The target is an archease domain-containing protein from Acidobacteriota.

Target sequence: MAARDFEVLEHPADIGFRAFGDTLPELFARSAVAMLSIAGDPLAAEPRGEYPLHVESGDRDALMVDWLSEVLYWFDGKRIAFREFRVNEFCDTAIEAAGLGEPRTERHRSRLIVKAVTYHQLKIEQRDGLWTAEVYLDI

Starting minibinder: NRIRREVEKYIRQFEYLLRRLADEGEISEEELEYLIRRFRNDEEFRRIMEEYAKLPPKEAHEKALKFIEKYIKELIREYRREFQ

The predicted pose of the binder on its target:
């Protein structure tokens, strides 16, 4: 089995996700949920309140990194557990959204500490009408 | 403007990492308070972040994060030398 079983790839202590959407706003919302699924447990959050999120950046790739970084800051810094996101306004350089969730308590424990969102192998593309985002996180 | 927004993001990242170190028990709450206060008066740090913010977004992000991690380690080392 050795030659066919597996090959260890050298990678810094990183983890990533691939997210999907029919539109870019949907892709960004689902990317935030995907990141929070790595960092915590979105399903443990009750959508009791709305929390405004506004992010501006220079291009679409920067917007994704800055959007996810803002969501991570709310989760770790402001201590809000998000269940899902509603995007209200969107273009390649700005997103206005509401995070639906509640203040964190002991039941909203972190699963994996994410140090930063990275540009490493960042890819946002559309193929056959479907948007995908591949994002790596520094842990 | 864009540069000011970028610098504010880096300042938040710095404070976030310090608060996380305190939450993980790597530094005390007393150390956290001192380091945040020391950082907020650091004009050299702000000047460096302003220079990085002029770079293309990917390069700025990568340089700022590396500098922040290095700077946090240096501040913690300085604090412990001075008060321990």
């Amino acid at each position: 089995m050795a030659a066919r079983d597996f090959e260890v790839l050298e990678h810094p202590a990183d983890i990533g996700f691939r997210a999907f959407g029919d539109t870019l706003p949907e892709l960004f919302a689902r990317s935030a949920v995907a990141m929070l699924s790595i960092a915590g447990d979105p399903l443990a959050a009750e959508p009791r309140g709305e929390y405004p999120l506004h992010v501006e950046s220079g291009d679409r790739d920067a917007l994704m990194v800055d959007w996810l970084s803002e969501v991570l800051y709310w989760f770790d810094g402001k201590r809000i557990a998000f269940r899902e996101f509603r995007v209200n306004e969107f273009c390649d350089t700005a997103i206005e959204a509401a995070g639906l969730g509640e203040p964190r308590t002991e039941r909203h424990r972190s699963r994996l500490i994410v140090k930063a969102v990275t540009y490493h192998q960042l890819k946002i593309e559309q193929r056959d009408g479907l948007w995908t985002a591949e994002v790596y996180l520094d842990i | 403007n864009r540069i000011r927004r970028e610098v504010e993001k880096y300042i938040r990242q710095f404070e976030y990492l310090l608060r996380r170190l305190a939450d993980e028990g790597e530094i005390s709450e007393e150390e956290l308070e001192y380091l945040i206060r020391r950082f907020r008066n650091d004009e050299e740090f702000r000047r460096i972040m302003e220079e990085y913010a002029k770079l293309p977004p990917k390069e700025a992000h990568e340089k700022a994060l590396k500098f922040i991690e290095k700077y946090i380690k240096e501040l913690i080392r300085e604090y412990r030398r001075e008060f321990q």

Every structure and outcome described here was computed, and none was measured in a laboratory.

## Step 1: Position 58

The first substitution was lysine 58 to leucine, in the binder's fourth helix, where the lysine lay against the target's Tyr119. Predicted affinity fell sharply. The variant could not be placed on the target reliably, suggesting that this site needed a long or polar side chain.

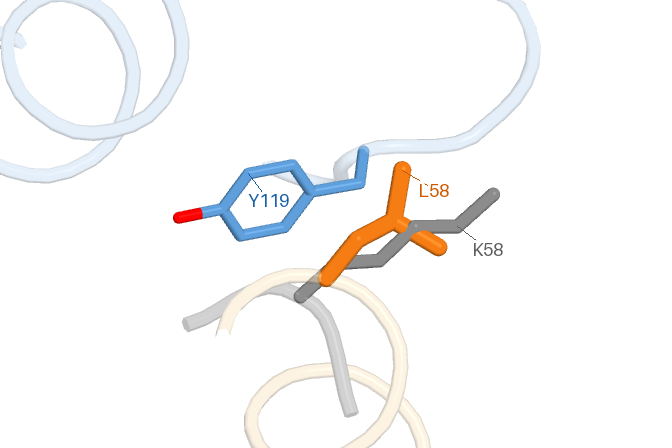
Lysine 58 to leucine beside Tyr119, with the old side chain gray, the new one orange and target residues blue. In every panel, a dashed line is a polar contact in that particular model; the text goes by what most predictions agree on, which may be fewer bonds.

## Step 2: Positions 17 and 24

In the binder's first helix, leucine 17 went to arginine and glutamate 24 to methionine. The leucine had grazed the target's Lys115, and the glutamate had rested on its Ile113. The ranking hardly moved, and the starting sequence remained the working design. Arg17 only brushed the target, Met24 made no lasting contact, and the binder's Gln13 and Tyr16 lost hydrogen bonds to the target backbone, apparently at little net cost.

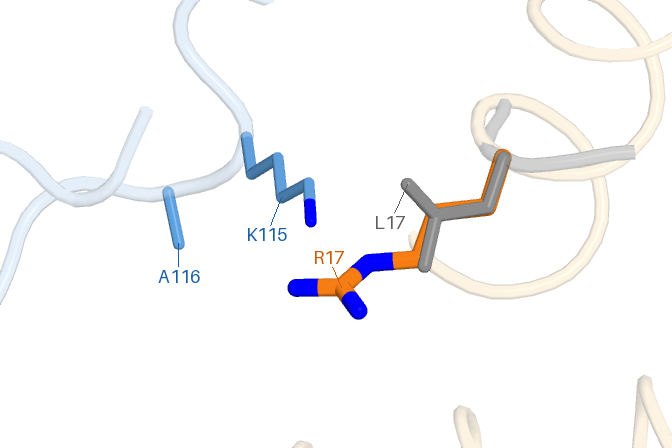
Leucine 17 to arginine, with the target's Lys115 and Ala116.

## Step 3: Positions 20 and 34

This step changed arginine 20 to serine and tyrosine 34 to histidine. The arginine had leaned on the target's Ile113 and hydrogen-bonded to its Val114 backbone, while the tyrosine, in the second helix, had no regular partner on the target. The pair came out ahead in the prediction and was kept. Ser20 merely skimmed Ile113 and His34 stayed out of contact, so the contacts did not explain the gain.

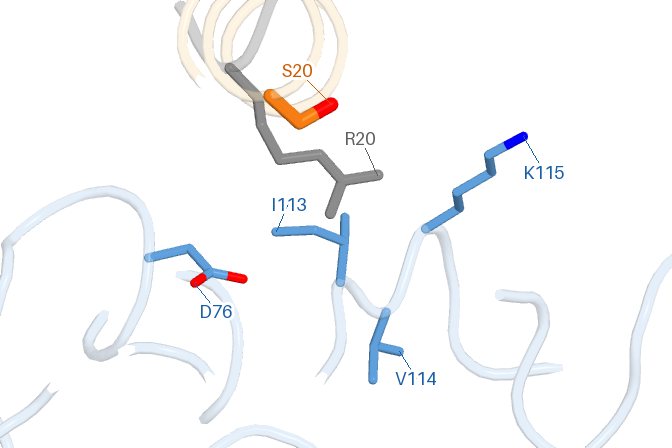
Arginine 20 to serine, near the target's Asp76, Ile113, Val114 and Lys115.

## Step 4: Position 65

Leucine 65 to tyrosine altered a fourth-helix residue that sat against the target's Ala116. The variant ranked worse and was dropped. Tyr65 kept that contact and hydrogen-bonded to the target's Asp138, but the binder shifted and its Gln13 lost a hydrogen bond to the target's Lys115 backbone. The ring was probably too bulky for the site.

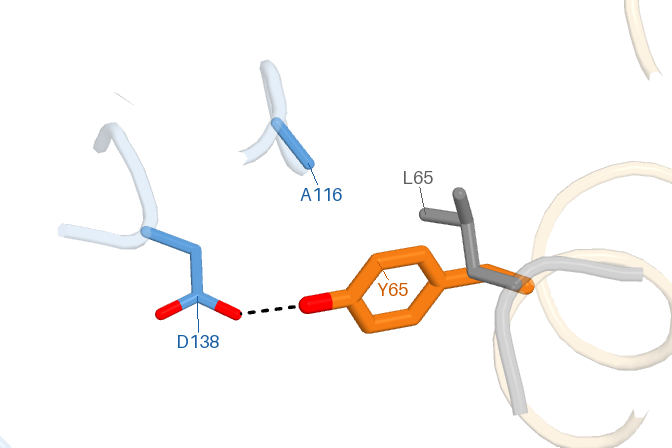
Leucine 65 to tyrosine, with the target's Ala116 and Asp138.

## Step 5: Positions 12 and 19

Next came arginine 12 to lysine and arginine 19 to histidine, both in the first helix. Arg12 had formed a salt bridge with the target's Glu70 and lain against its Tyr73, whereas Arg19 had no persistent contact. Predicted affinity rose substantially, and both were carried forward.

Lys12 preserved the arginine's interactions, while His19 settled against the target's Asp76 and Gly77 and hydrogen-bonded to the Gly77 backbone. The binder's Glu15 and Tyr16 also engaged the target's Tyr73, and Tyr16 traded its hydrogen bonds for one to the target's Lys115 backbone. A closer fit along the target's helix was a plausible cause, though neither substitution could be credited alone.

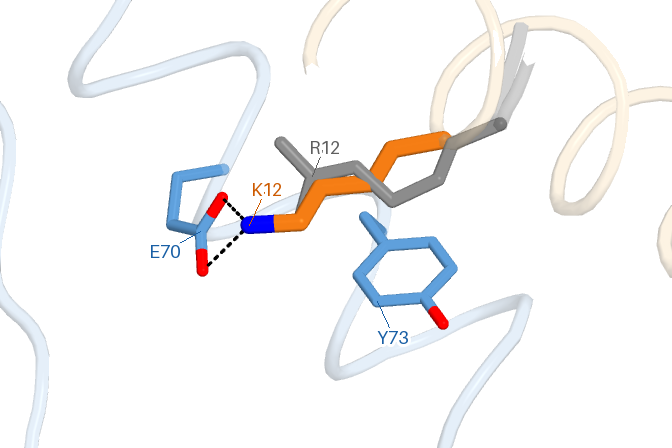
Arginine 12 to lysine, with the target's Glu70 and Tyr73.

## Step 6: Positions 61 and 65

Histidine 61 to leucine was combined with leucine 65 to phenylalanine. The histidine had touched the target's Tyr119 and hydrogen-bonded to its Val117 backbone, and the leucine had met its Ala116. This variant finished far behind the working design in the prediction. No dependable binding arrangement emerged. Leucine's side chain cannot form a hydrogen bond and phenylalanine again put a ring at 65, so either could have been responsible.

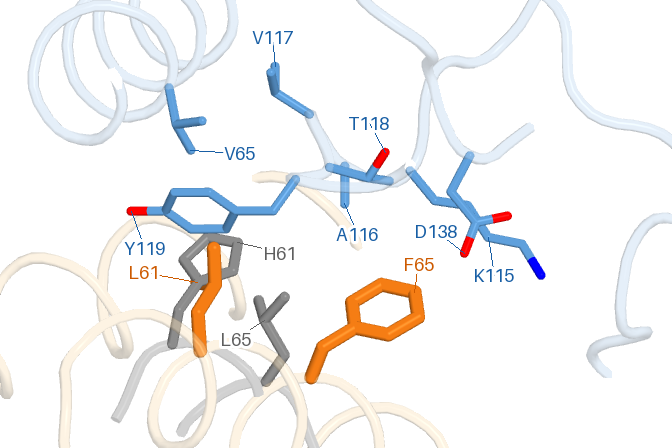
Histidine 61 to leucine and leucine 65 to phenylalanine, near the target's Ala116, Val117 and Tyr119.

## Step 7: Position 65

Leucine 65 to aspartate put a short acid in place of the hydrophobic group touching the target's Ala116. It ranked far better and joined the working design. Asp65 lay near the target's Asp138, a pairing that would ordinarily repel, so the contacts offered no explanation. The site may simply have preferred a small, polar side chain.

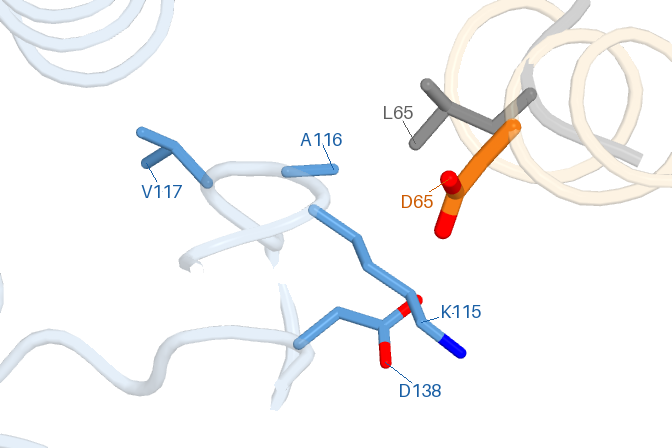
Leucine 65 to aspartate, with the target's Ala116, Val117 and Asp138.

## Step 8: Positions 16 and 61

The substitutions were tyrosine 16 to asparagine and histidine 61 to tyrosine. Tyr16 had nestled among the target's Leu72, Tyr73, Asp76 and Lys115, and His61 had contacted its Val65, Tyr119 and Val117 backbone. Predicted affinity dropped steeply, and the pair was discarded.

Asn16 no longer reached the target's Tyr73. Tyr61 added a hydrogen bond to the target's Ser69, but the binder's Asp23 lost a salt bridge with the target's Arg104. The larger ring at 61 may have disturbed the fit, although the two effects were not separated.

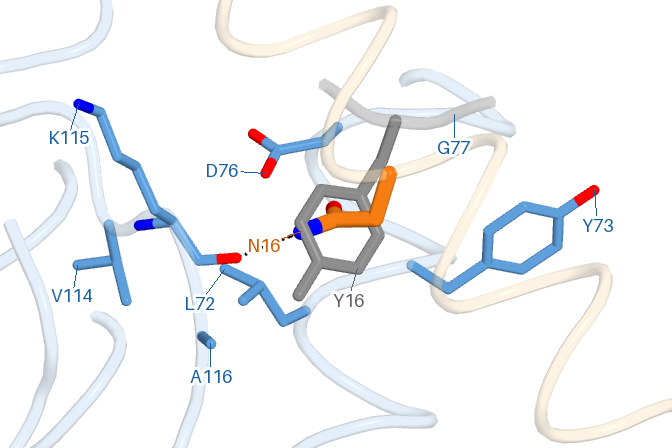
Tyrosine 16 to asparagine, among the target's Leu72, Tyr73, Asp76 and Lys115.

## Step 9: Positions 6 and 40

Glutamate 6 to isoleucine removed a first-helix charge close to the target's similarly charged Asp66. It came with arginine 40 to phenylalanine, at a second-helix position with no stable target contact. The variant ranked worse and was not kept. Neither new residue engaged the target, leaving the cause unclear.

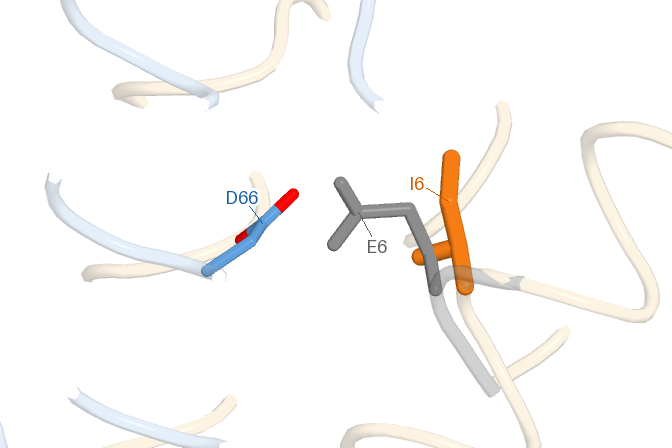
Glutamate 6 to isoleucine, near the target's Asp66.

## Step 10: Positions 6 and 24

Here glutamate 6 went to leucine and glutamate 24 to leucine, replacing neighbors of the target's Asp66 and Ile113, respectively. The working design stayed ahead in the prediction. Leu24 maintained the Ile113 contact and Leu6 only grazed Asp66. Once more, removing an apparent repulsion had brought no net benefit.

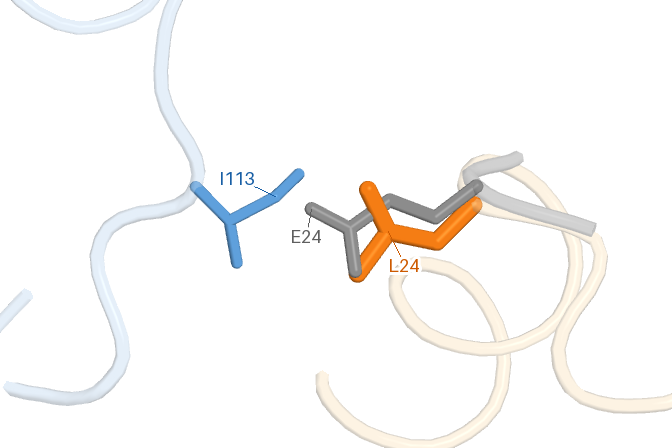
Glutamate 24 to leucine, against the target's Ile113.

## Step 11: Positions 24 and 40

Glutamate 24 to leucine, beside the target's Ile113, was now paired with arginine 40 to methionine, away from the contacts. Predicted affinity was essentially unchanged, so the working design stood. Leu24 again rested on Ile113 and Met40 found no partner. This pointed to position 6 as the likelier source of the previous loss.

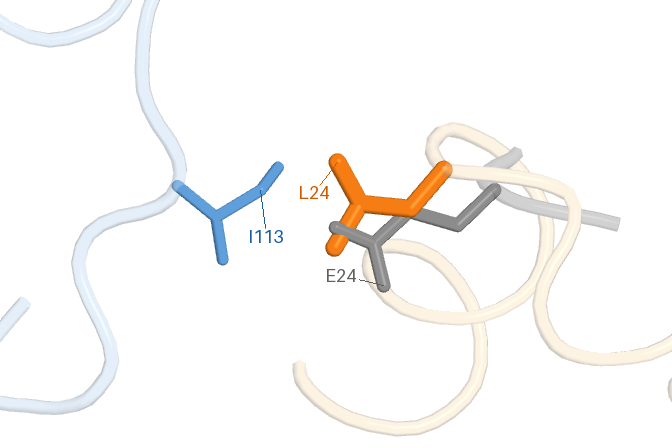
Glutamate 24 to leucine, with the target's Ile113.

## Step 12: Positions 58 and 65

Lysine 58 to glutamine and aspartate 65 to asparagine neutralized the residues next to the target's Tyr119 and Asp138, respectively. The variant came out level in the prediction and was not adopted. Gln58 still lay against Tyr119, and Asn65 lightly touched the target's Ala116 and Val117. Size and polarity seemed to matter more than charge at both positions, unless opposing effects had canceled.

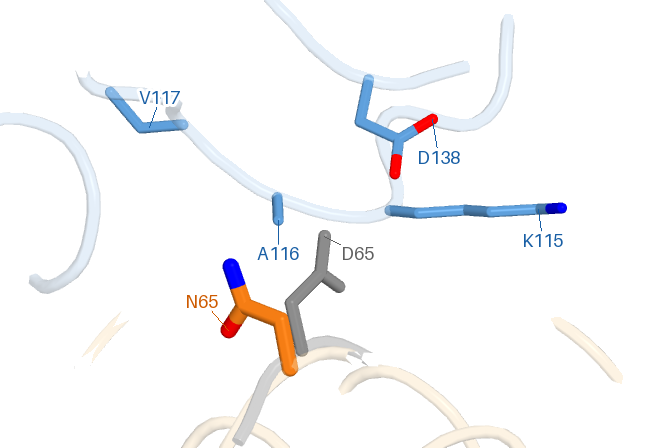
Aspartate 65 to asparagine, with the target's Ala116, Val117 and Asp138.

## Step 13: Positions 12 and 15

This step took lysine 12 to phenylalanine and glutamate 15 to tyrosine. The lysine had paired with the target's Glu70 and lain along its Tyr73, which the glutamate only brushed. The result ranked far worse and was set aside. Its position on the target was uncertain, perhaps because the salt bridge was gone or because the new rings crowded Tyr73.

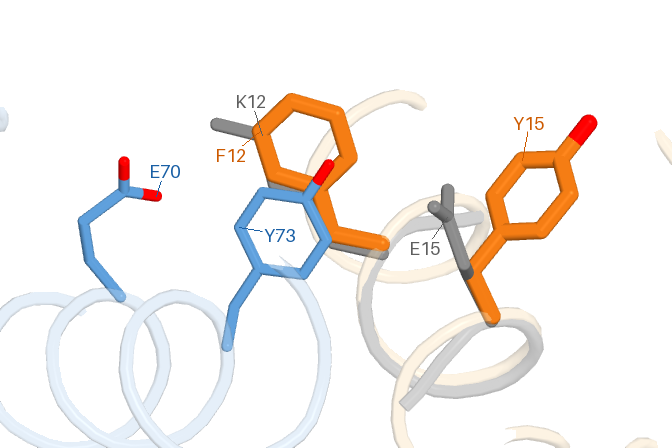
Lysine 12 to phenylalanine and glutamate 15 to tyrosine, overlaid on the earlier design's pose near the target's Glu70 and Tyr73.

## Step 14: Positions 5 and 23

Arginine 5 to tyrosine and aspartate 23 to tryptophan replaced charges near opposite ends of the first helix. Arg5 had formed a salt bridge with the target's Glu56, and Asp23 had done so with its Arg79 and Arg104. A large fall in predicted affinity ruled the pair out. The rings still touched those partners, and the binder's Glu29 picked up Arg79, but this apparently could not replace the original charge pairs.

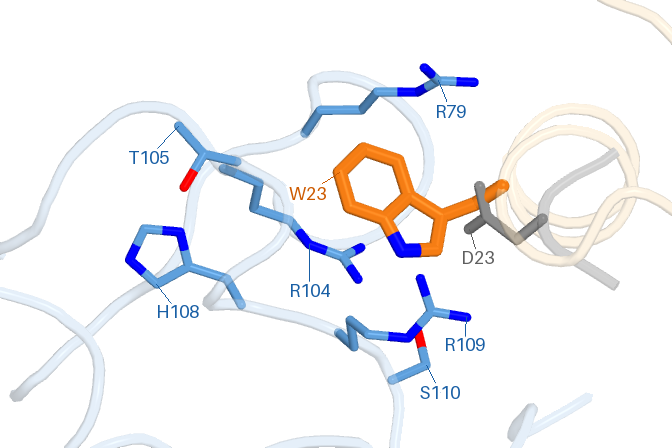
Aspartate 23 to tryptophan, with the target's Arg79, Arg104 and Thr105.

## Step 15: Position 6

Glutamate 6 to arginine reversed the charge near the target's Asp66. It came out behind in the prediction, and the glutamate stayed. Arg6 formed no lasting contact with the target. Since every variant lacking Glu6 had lost ground, it may have served the binder's own helix, which carried several positive charges nearby.

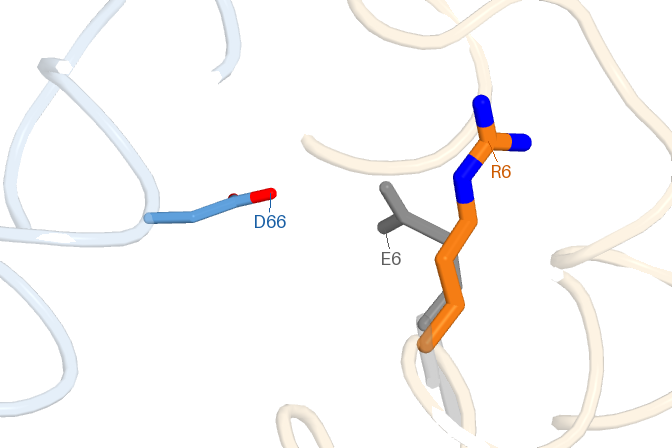
Glutamate 6 to arginine, near the target's Asp66.

## Step 16: Positions 12 and 16

Lysine 12 to isoleucine was tried with tyrosine 16 to phenylalanine. The lysine had bridged to the target's Glu70, and the tyrosine had touched its Leu72, Tyr73, Asp76 and Lys115, hydrogen-bonding to the Lys115 backbone. The pair ranked far worse and was rejected. No trustworthy placement was found. As in step 13, the charge at 12 was missing, making it a likely cause, though the lost hydroxyl at 16 could have contributed.

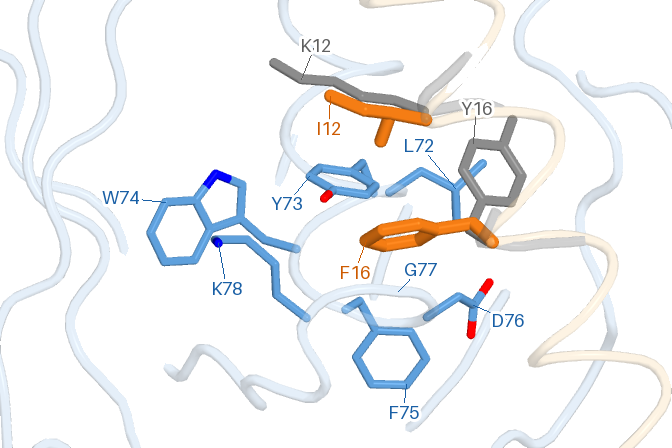
Tyrosine 16 to phenylalanine and lysine 12 to isoleucine, overlaid on the earlier design's pose near the target's Leu72, Tyr73 and Asp76.

## Step 17: Positions 16 and 69

Tyrosine 16 to glycine removed the ring lying among the target's Leu72, Tyr73, Asp76 and Lys115. Glutamate 69 to aspartate shortened a fourth-helix acid that formed a salt bridge with Lys115. Predicted affinity rose, and both were kept.

Gly16 made only glancing contacts. Asp69 retained the salt bridge and now pressed against the target's Lys115, while the binder's Asp65 met the target's Ala116. Removing the ring may have let the fourth helix settle closer, but neither substitution was tested alone.

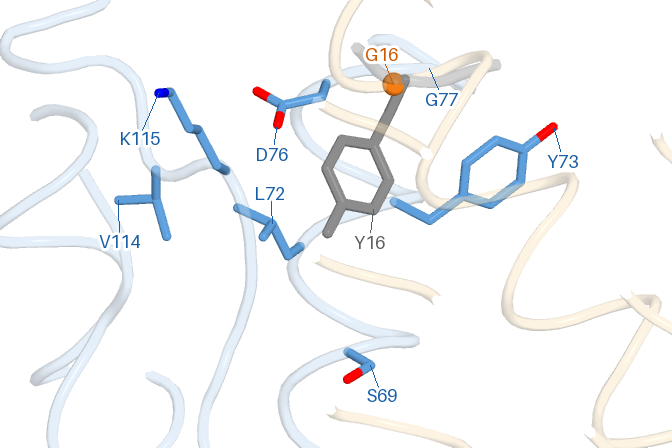
Tyrosine 16 to glycine, among the target's Leu72, Tyr73, Asp76 and Lys115.

## The final design

The best design carried Lys12, Gly16, His19, Ser20, His34, Asp65 and Asp69. It ranked far better than the start, and its interface was predicted with confidence.

Final sequence: NRIRREVEKYIKQFEGLLHSLADEGEISEEELEHLIRRFRNDEEFRRIMEEYAKLPPKEAHEKADKFIDKYIKELIREYRREFQ

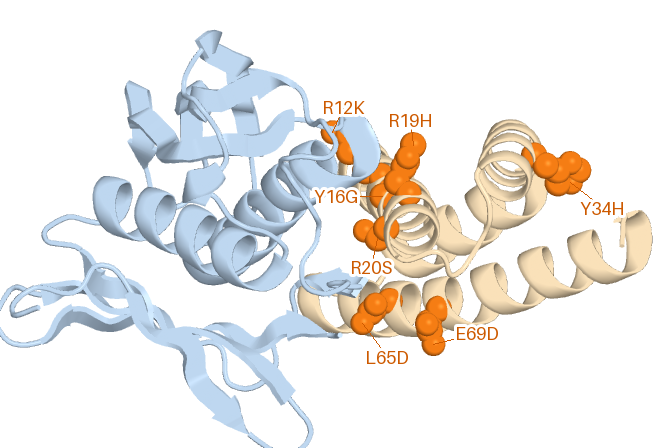
The final complex, with the target pale blue, the binder pale orange and side chains that differ from the start as orange spheres.

The predictions favored a first helix with charges complementary to the target. The binder's Arg5, Lys9 and Lys12 met the target's Glu56, Asp66 and Glu70, while the binder's Asp23 met Arg79 and Arg104. Between them, the binder's Gln13 hydrogen-bonded to the target's Lys115 backbone, and its His19 and Ser20 engaged the target's Asp76. Position 16 did not need a ring, at least alongside Asp69, and position 24 tolerated hydrophobic residues.

On the fourth helix, the predictions favored a long, polar residue at 58 against the target's Tyr119, histidine at 61 for its Val117 backbone, a small polar residue at 65 beside its Ala116, and an acid at 69 for its Lys115. They disfavored leucine at 58, rings at 65 and any tested replacement of Glu6, despite its like-charged neighbor. Variants that replaced His61, or gave up the charges at 12 or at 5 and 23, also ranked far worse, though always as paired substitutions.